The target is a phosphohydrolase from Actinomycetes: MSSMGDRWAHVLAVGSLAAKLAAQTRHVPDVVVAAAWLHDIGYAPHVRSSGFHPVDGADFLAARHAPSELVSLVAYHSGAAYEAEERGLAAKLAAFGEPEQTNLDMLTLVDMSTGPTGIRVSVHQRLAEILTRYDTDHPVHRAITRSRESLIESCVRAARLLDLSDEWVFAPV

The starting binder is a nanobody (VHH) of 114 residues: QVQLQESGGGLVQAGGSLRLSCAASGSSLSGAVKGWYRQAPGKQREFVAISLGGSTYYAGSVKGRFTISRDNAKNTVYLQMNSLEPEDTAVYYCNVFYKNKNYWGQGTQVTVSA

Predicted structure:
């Protein structure tokens, strides 16, 4: 099965998890659920441009007049600012404006709690998978190494807002 | 396959210290998520400490008292537990996540008397 098949499964699972959490609480705004469904559209062949999927997805949505918060969430999802720095794309990312931190934290939680094939994972399991997938010289590996404590803190903040336990975030699956 | 063997549990008076060990075989611990969890009687298993690379994270109830560490030469993960309290009484489990699989030790009992 192609890598696009796994990406599809991941995106569907992230969107579904966001929607499930939104059904359980009023704290998950519709824009976060939409961002969860759309966060990886920059990998689609017809959307890909620069090769940096957060920016490519955000550009695609902006061209279609999507709400600015949705565009910013896609642009900044899951530590994209750190990866943009490693790729020399920080200025291009900054042009989108930053999303609301609480919304970004919730998007980060659902994305980082979903493995590459769509299964639930802990945040640490997700980070370890990413670090294994990319060589130490790769921009993604460098970005995750620099951001992993920040990403974990983002997930903890989101979990607390949503009344989810530390066990929800940290328990191995 | 990875096999984990815990040791170092026992009975200790409040205020005392213990060092738990988790020896791994069948893989290098490099690149693995290493963690300690505990389960008290009648309670759910709870997170204690996690390490990935140089980053460590602790449950609020143990932060400042417990330290997770590793000895690469011995392929062993440690949990140094200081200033123990009766509420720390539990079975402690080592967990390793390596190549998308979870491995668990059988647990070691820690009992802290008042």
């Amino acid at each position: 099965m192609s890598s696009m098949g796994d990406r599809w499964a991941h995106v569907l699972a992230v969107g579904s998890l966001a929607a499930k959490l939104a059904a359980q609480t009023r704290h998950v705004p519709d824009v976060v659920v939409a961002a969860a469904w759309l966060h990886d559209i920059g990998y689609a062949p017809h959307v890909r441009s620069s090769g940096f999927h957060p920016v490519d997805g955000a550009d695609f949505l902006a061209a279609r007049h999507a709400p600015s918060e949705l565009v910013s969430l896609v642009a900044y999802h899951s530590g994209a600012a750190y990866e943009a720095e490693e790729r020399g794309l920080a200025a291009k990312l900054a042009a989108f404006g930053e999303p609301e931190q609480t919304n970004l934290d919730m998007l980060t939680l659902v994305d980082m709690s979903t493995g590459p094939t769509g299964i639930r994972v802990s945040v640490h399991q997700r980070l370890a998978e990413i670090l294994t997938r990319y060589d130490t010289d790769h921009p993604v590996h460098r970005a995750i190494t620099r951001s992993r404590e920040s990403l974990i803190e983002s997930c903890v903040r989101a979990a607390r807002l949503l009344d989810l336990s530390d066990e929800w975030v940290f328990a191995p699956v | 396959q990875v096999q984990l063997q815990e040791s170092g549990g026992g009975l200790v008076q409040a205020g005392g210290s213990l060092r738990l060990s988790c020896a791994a075989s069948g893989s290098s611990l490099s690149g693995a998520v290493k963690g300690w969890y505990r389960q008290a009687p009648g309670k759910q298993r709870e997170f204690v400490a996690i390490s990935l690379g140089g980053s460590t994270y602790y449950a609020g109830s143990v932060k400042g008292r417990f330290t997770i560490s590793r000895d690469n030469a011995k392929n062993t993960v440690y949990l140094q537990m200081n200033s123990l309290e009766p509420e720390d009484t539990a079975v402690y489990y080592c967990n390793v996540f390596y190549k998308n699989k979870n491995y668990w030790g059988q647990g070691t009992q820690v009992t802290v008397s008042a």

Residues are numbered sequentially along each chain, not by an antibody scheme. Computation, rather than experiment, supplies every structure and binding outcome described here.

The site on the target has two neighbouring parts. One is a helical surface that includes His124, Gln125, Leu127, Ala128, Leu131, Arg148 and Ile152, and the binder covers it mainly with its CDR2 loop. The other is the target's C-terminal stretch, where Glu167, Phe170, Pro172 and Val173 lie chiefly against the binder's framework and CDR3 loop. Each round makes one mutation in the template, which is the best design so far.

## Round 1: Asn95 to Ser

All told, the variant with Asn95 changed to Ser is predicted to bind much more weakly than the starting design. In the template, this CDR3 residue rests against the target's Pro172. With serine, the binder has no reliably modelled position on the target. The shorter side chain may fail to reach the proline ring, although an uncertain structure cannot confirm this. Asn95 stays.

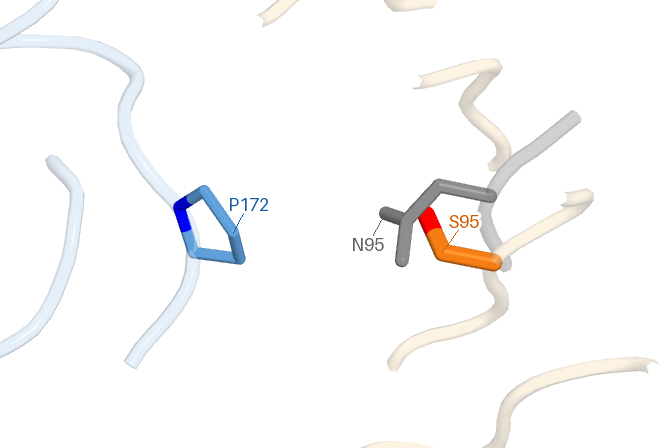
Asn95 to Ser is shown beside the target's Pro172, with the old side chain in gray, the new one in orange and the target in blue. The close-ups each come from a single predicted structure, whose polar contacts are dashed; some don't hold up in repeat predictions, and the text doesn't count them.

## Round 2: Phe97 to Pro

The binder bearing Phe97 to Pro is expected to stick far worse than the template. Phe97, also in CDR3, lays its ring against the target's Gln125, whereas the variant yields no trustworthy model of the complex. Proline removes the broad aromatic face, restricts the backbone and lacks an amide hydrogen. Any of these could explain the loss, and the mutation is dropped.

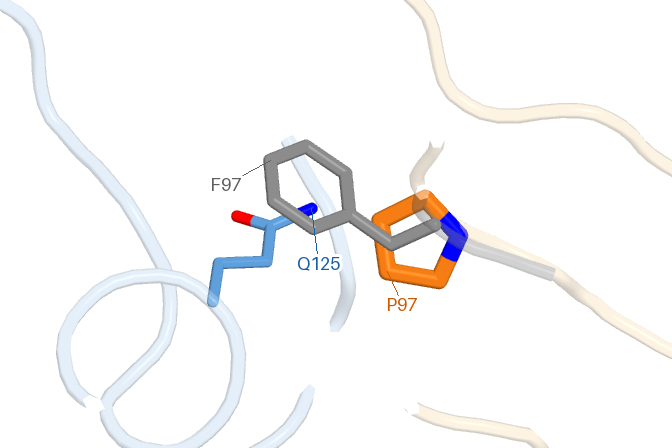
Phe97 to Pro is shown near the target's Gln125, with the variant laid onto the earlier design's pose.

## Round 3: Leu52 to Trp

Leu52 to Trp versus the template: much stronger predicted binding. Leucine at this CDR2 position touches the target's Leu127, Ala128 and Leu131, a nonpolar patch on one helix. Tryptophan keeps those partners and also reaches His124, Arg148 and Ile152, thereby spanning two helices. Nearby, the binder's Tyr57 gains contact with the target's His124.

The large, flat indole ring suits a surface made of aliphatic side chains, a histidine ring and an arginine, and it probably covers area that leucine leaves exposed. This variant becomes the template.

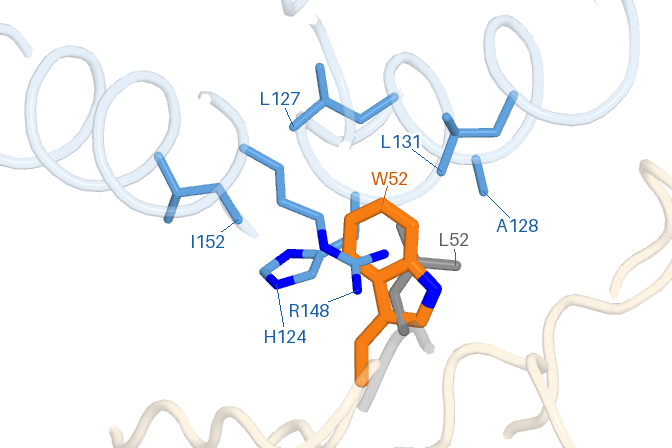
Leu52 to Trp is shown among the target's His124, Leu127, Ala128, Leu131, Arg148 and Ile152.

## Round 4: Asn95 to Leu

Overall, the Asn95 to Leu variant is computed to bind much more weakly than the new template. Asparagine's contact with the target's Pro172 disappears, and leucine finds no consistent partner. The two side chains are similar in size, so shape or polarity seems to matter: a branched hydrocarbon may not fit where a flat amide does. The template is unchanged.

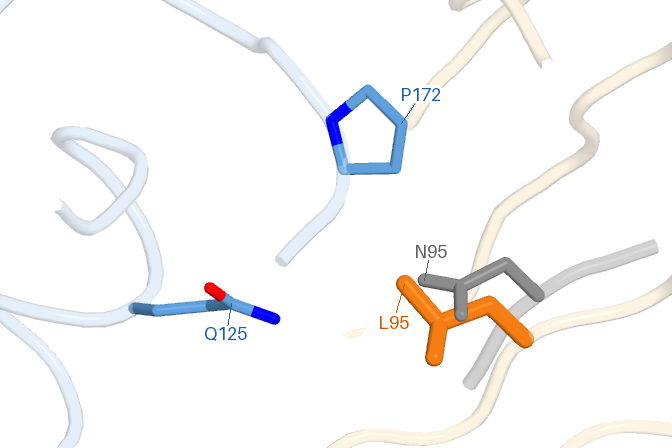
Asn95 to Leu is shown with the target's Gln125 and Pro172.

## Round 5: Trp52 to Ser

With Trp52 changed to Ser, the binder is predicted to hold the target far less well than the template does. Tryptophan bridges the target's helices from His124 to Ile152, while the serine variant cannot be placed with confidence. A small polar side chain presumably leaves that patch uncovered. Trp52 is retained.

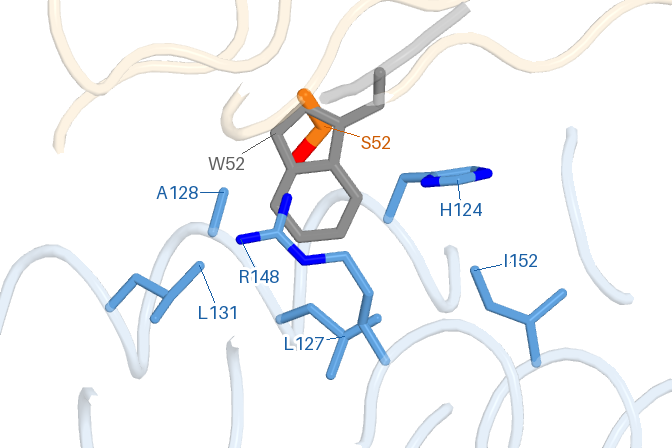
Trp52 to Ser is shown against the target's His124, Leu127, Ala128, Leu131, Arg148 and Ile152.

## Round 6: Trp52 to Glu

Set against the template, Trp52 to Glu gives much weaker computed binding. Again, the extensive packing of the indole gives way to an uncertain complex. Glutamate could in principle pair with the target's Arg148, but it would also bring a charge close to Leu127 and Leu131. Broad nonpolar coverage appears to be worth more here, and tryptophan stays.

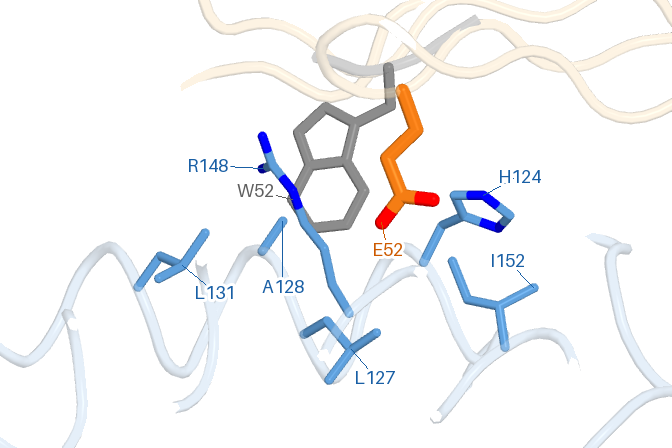
Trp52 to Glu, laid onto the earlier design's pose, is shown with target residues including Leu127, Leu131 and Arg148.

## Round 7: Asn102 to Tyr

All told, the Asn102 to Tyr variant is expected to bind far more weakly than the template. Asn102, in CDR3, forms a hydrogen bond to the backbone of Val173, the target's last residue. With tyrosine, no dependable binding arrangement emerges. Its long, rigid side chain may be hard to accommodate beside the end of the target chain. The mutation is not kept.

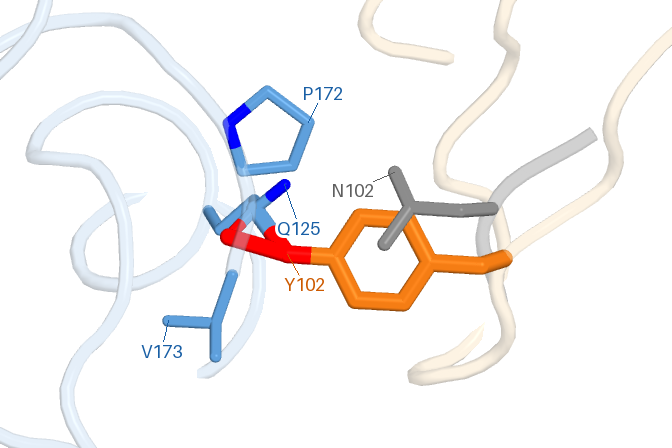
Asn102 to Tyr is shown near the target's Gln125, Pro172 and Val173.

## Round 8: Tyr57 to Met

The binder carrying Tyr57 to Met is modelled as sticking much worse than the template. Tyr57, in CDR2, touches the target's His124, Ile152 and Phe170, linking the helical surface to the C-terminal stretch. Methionine still meets Ile152 and Phe170 but loses His124. A flexible chain, although hydrophobic, is apparently a poor substitute for a ring among these partners. Tyr57 remains.

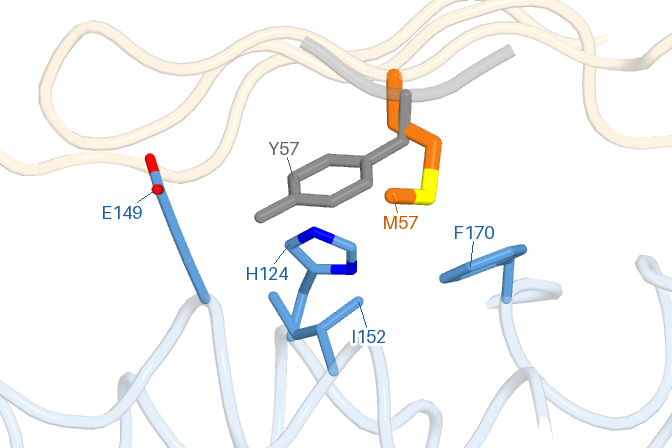
Tyr57 to Met is shown with the target's His124, Glu149, Ile152 and Phe170.

## Round 9: Ala59 to Asn

Ala59 to Asn versus the template: weaker predicted binding. Alanine, at the end of CDR2, only grazes the target's Asp166, and asparagine merely brushes Glu167. Elsewhere, the binder's Asn95 loses its contact with the target's Pro172. The larger residue may shift the binder without gaining a useful interaction of its own, and Ala59 is kept.

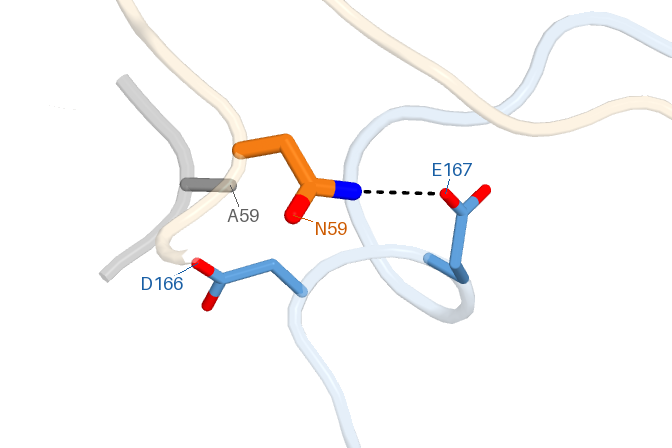
Ala59 to Asn is shown beside the target's Asp166 and Glu167.

## Round 10: Asn102 to Thr

On balance, the Asn102 to Thr variant is predicted to bind about as strongly as the template. Threonine preserves the hydrogen bond to the target's Val173 backbone and adds one to Gln125, while the binder's framework residue Phe47 loses contact with the target's Asp166. The changes may offset each other, or the new bond may be worth little in competition with water. The template keeps Asn102.

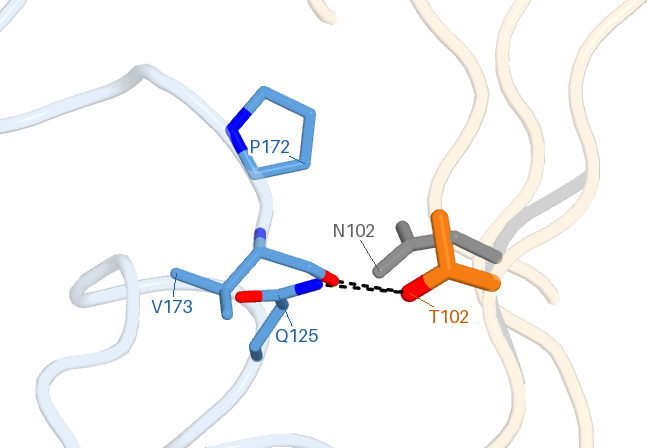
Asn102 to Thr is shown with the target's Gln125, Pro172 and Val173.

## Round 11: Asn102 to Leu

The binder bearing Asn102 to Leu is expected to stick about as well as the template. Leucine gives up the hydrogen bond to the target's Val173 and leans on Pro172 instead. The binder's Phe47 and Asn95 also lose their respective contacts with the target's Asp166 and Pro172. A side-chain hydrogen bond thus seems dispensable at position 102, perhaps because nonpolar packing can replace it. With no gain, the template stands.

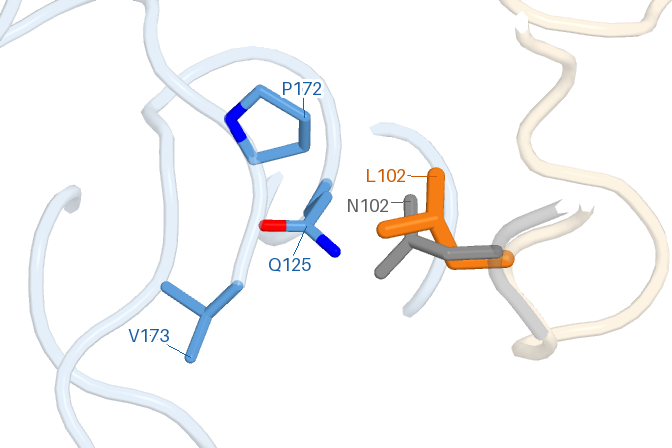
Asn102 to Leu is shown next to the target's Gln125, Pro172 and Val173.

## Round 12: Ile50 to His

Compared with the template, Ile50 to His gives much weaker modelled binding. Ile50, in CDR2, nestles against the rings of the target's His124 and Phe170. The histidine variant has no well-determined placement on the target. A plausible reading is that this spot suits a compact hydrocarbon and offers no partners for histidine's polar nitrogens. Ile50 stays.

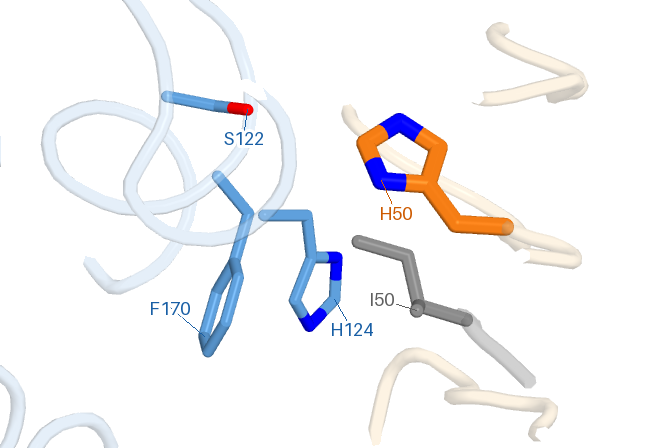
Ile50 to His is shown with the target's Ser122, His124 and Phe170.

## Round 13: Asn95 to Ser

Asn95 to Ser is now made in the template containing Trp52. All told, this variant is predicted to bind much more weakly. Unlike asparagine, serine keeps no lasting contact with Pro172 or any other target residue, and the binder's Tyr57 comes away from the target's Phe170. The result agrees with round 1 and suggests that better packing at position 52 cannot make up for a short side chain here. The mutation is discarded.

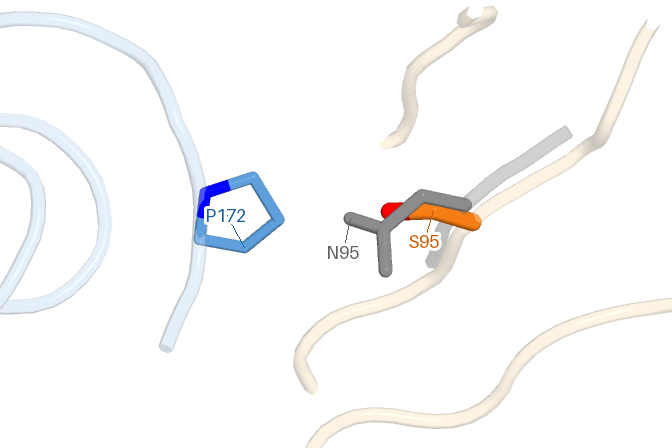
Asn95 to Ser is shown near the target's Pro172.

## Round 14: Ala59 to Tyr

With Ala59 changed to Tyr, the binder is computed to stick far worse than the template. Alanine skims the target's Asp166, and tyrosine, for all its size, only skims Asp166 and Glu167. Meanwhile, the binder's Phe47 parts from the target's Asp166, its Asn95 parts from Pro172, and its Asn102 loses the hydrogen bond to Val173. As in round 9, added bulk seems to disturb the fit along the C-terminal stretch. Alanine is retained.

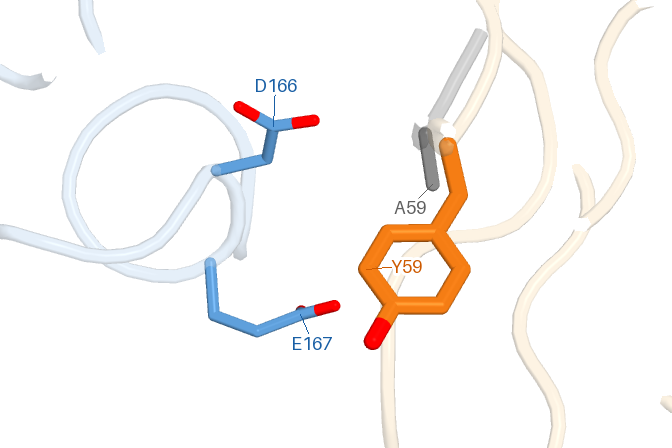
Ala59 to Tyr is shown beside the target's Asp166 and Glu167.

## Round 15: Phe97 to Tyr

Phe97 to Tyr versus the template: stronger predicted binding. Both rings lie against the target's Gln125 and Ala128, and elsewhere the binder's Ser55 loses a hydrogen bond to the target's Glu149. The contacts therefore do not explain the gain. Tyrosine preserves the aromatic face, and its hydroxyl may simply suit the partly polar surroundings. The variant, with Trp52 and Tyr97, becomes the template.

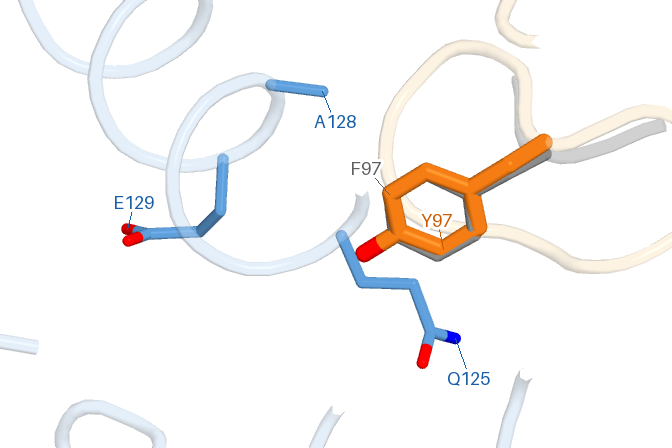
Phe97 to Tyr is shown with the target's Gln125, Ala128 and Glu129.

## Round 16: Asn95 to His

Overall, the Asn95 to His variant is predicted to bind more strongly than the template. Histidine rests against the target's Pro172, as asparagine does. In addition, the binder's Ser55 regains its hydrogen bond to the target's Glu149, and its Asn102 forms one to Gln125.

Histidine and asparagine both end in a flat, polar group, which serine and leucine lack. The imidazole ring may offer proline a better face and so help seat the rest of the interface. The mutation is carried forward.

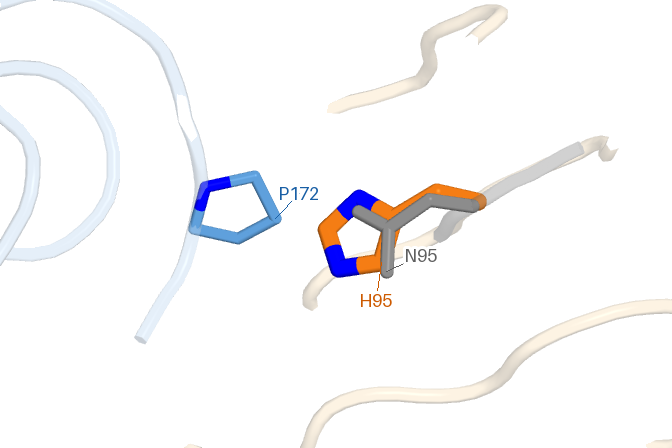
Asn95 to His is shown against the target's Pro172.

## The resulting design

The best design combines Leu52 to Trp, Asn95 to His and Phe97 to Tyr. Its interface is modelled with confidence, and it is predicted to bind far more strongly than the starting nanobody.

Its sequence is: QVQLQESGGGLVQAGGSLRLSCAASGSSLSGAVKGWYRQAPGKQREFVAISWGGSTYYAGSVKGRFTISRDNAKNTVYLQMNSLEPEDTAVYYCHVYYKNKNYWGQGTQVTVSA

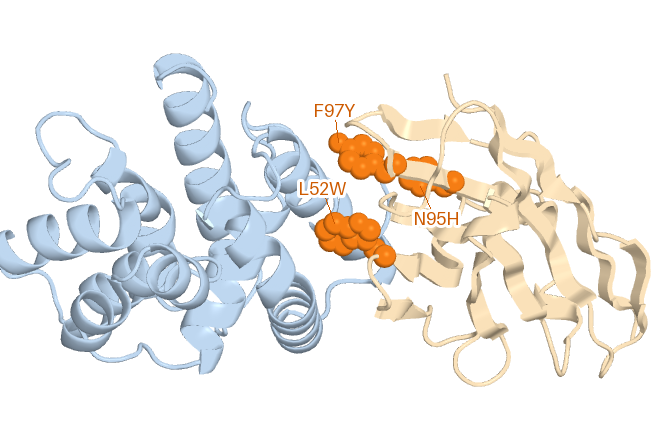
The whole final complex is shown with the target in pale blue, the binder in pale orange and the side chains that differ from the start as orange spheres.

## What this target wants from a binder

Over the target's helices and Phe170, the predictions favor broad hydrophobic packing from CDR2. Tryptophan at binder position 52 brings the largest gain, supported by an aliphatic Ile50 and an aromatic Tyr57. Serine or glutamate at 52, histidine at 50 and methionine at 57 all carry large predicted costs.

In CDR3, they favor a flat, polar side chain at 95 against the target's Pro172, with histidine ahead of asparagine, and an aromatic ring at 97 against the target's Gln125 and Ala128, with tyrosine ahead of phenylalanine. Serine or leucine at 95 and proline at 97 are best avoided. Position 102 is more tolerant, accepting asparagine, threonine or leucine, but not tyrosine.

The binder's framework residues Tyr37, Phe47, Gly60 and Trp104 also hold the target's C-terminal stretch in the final model, although no round tests them. Beside that stretch, the predictions favor keeping binder position 59 small, since both larger residues tried there cost contacts elsewhere.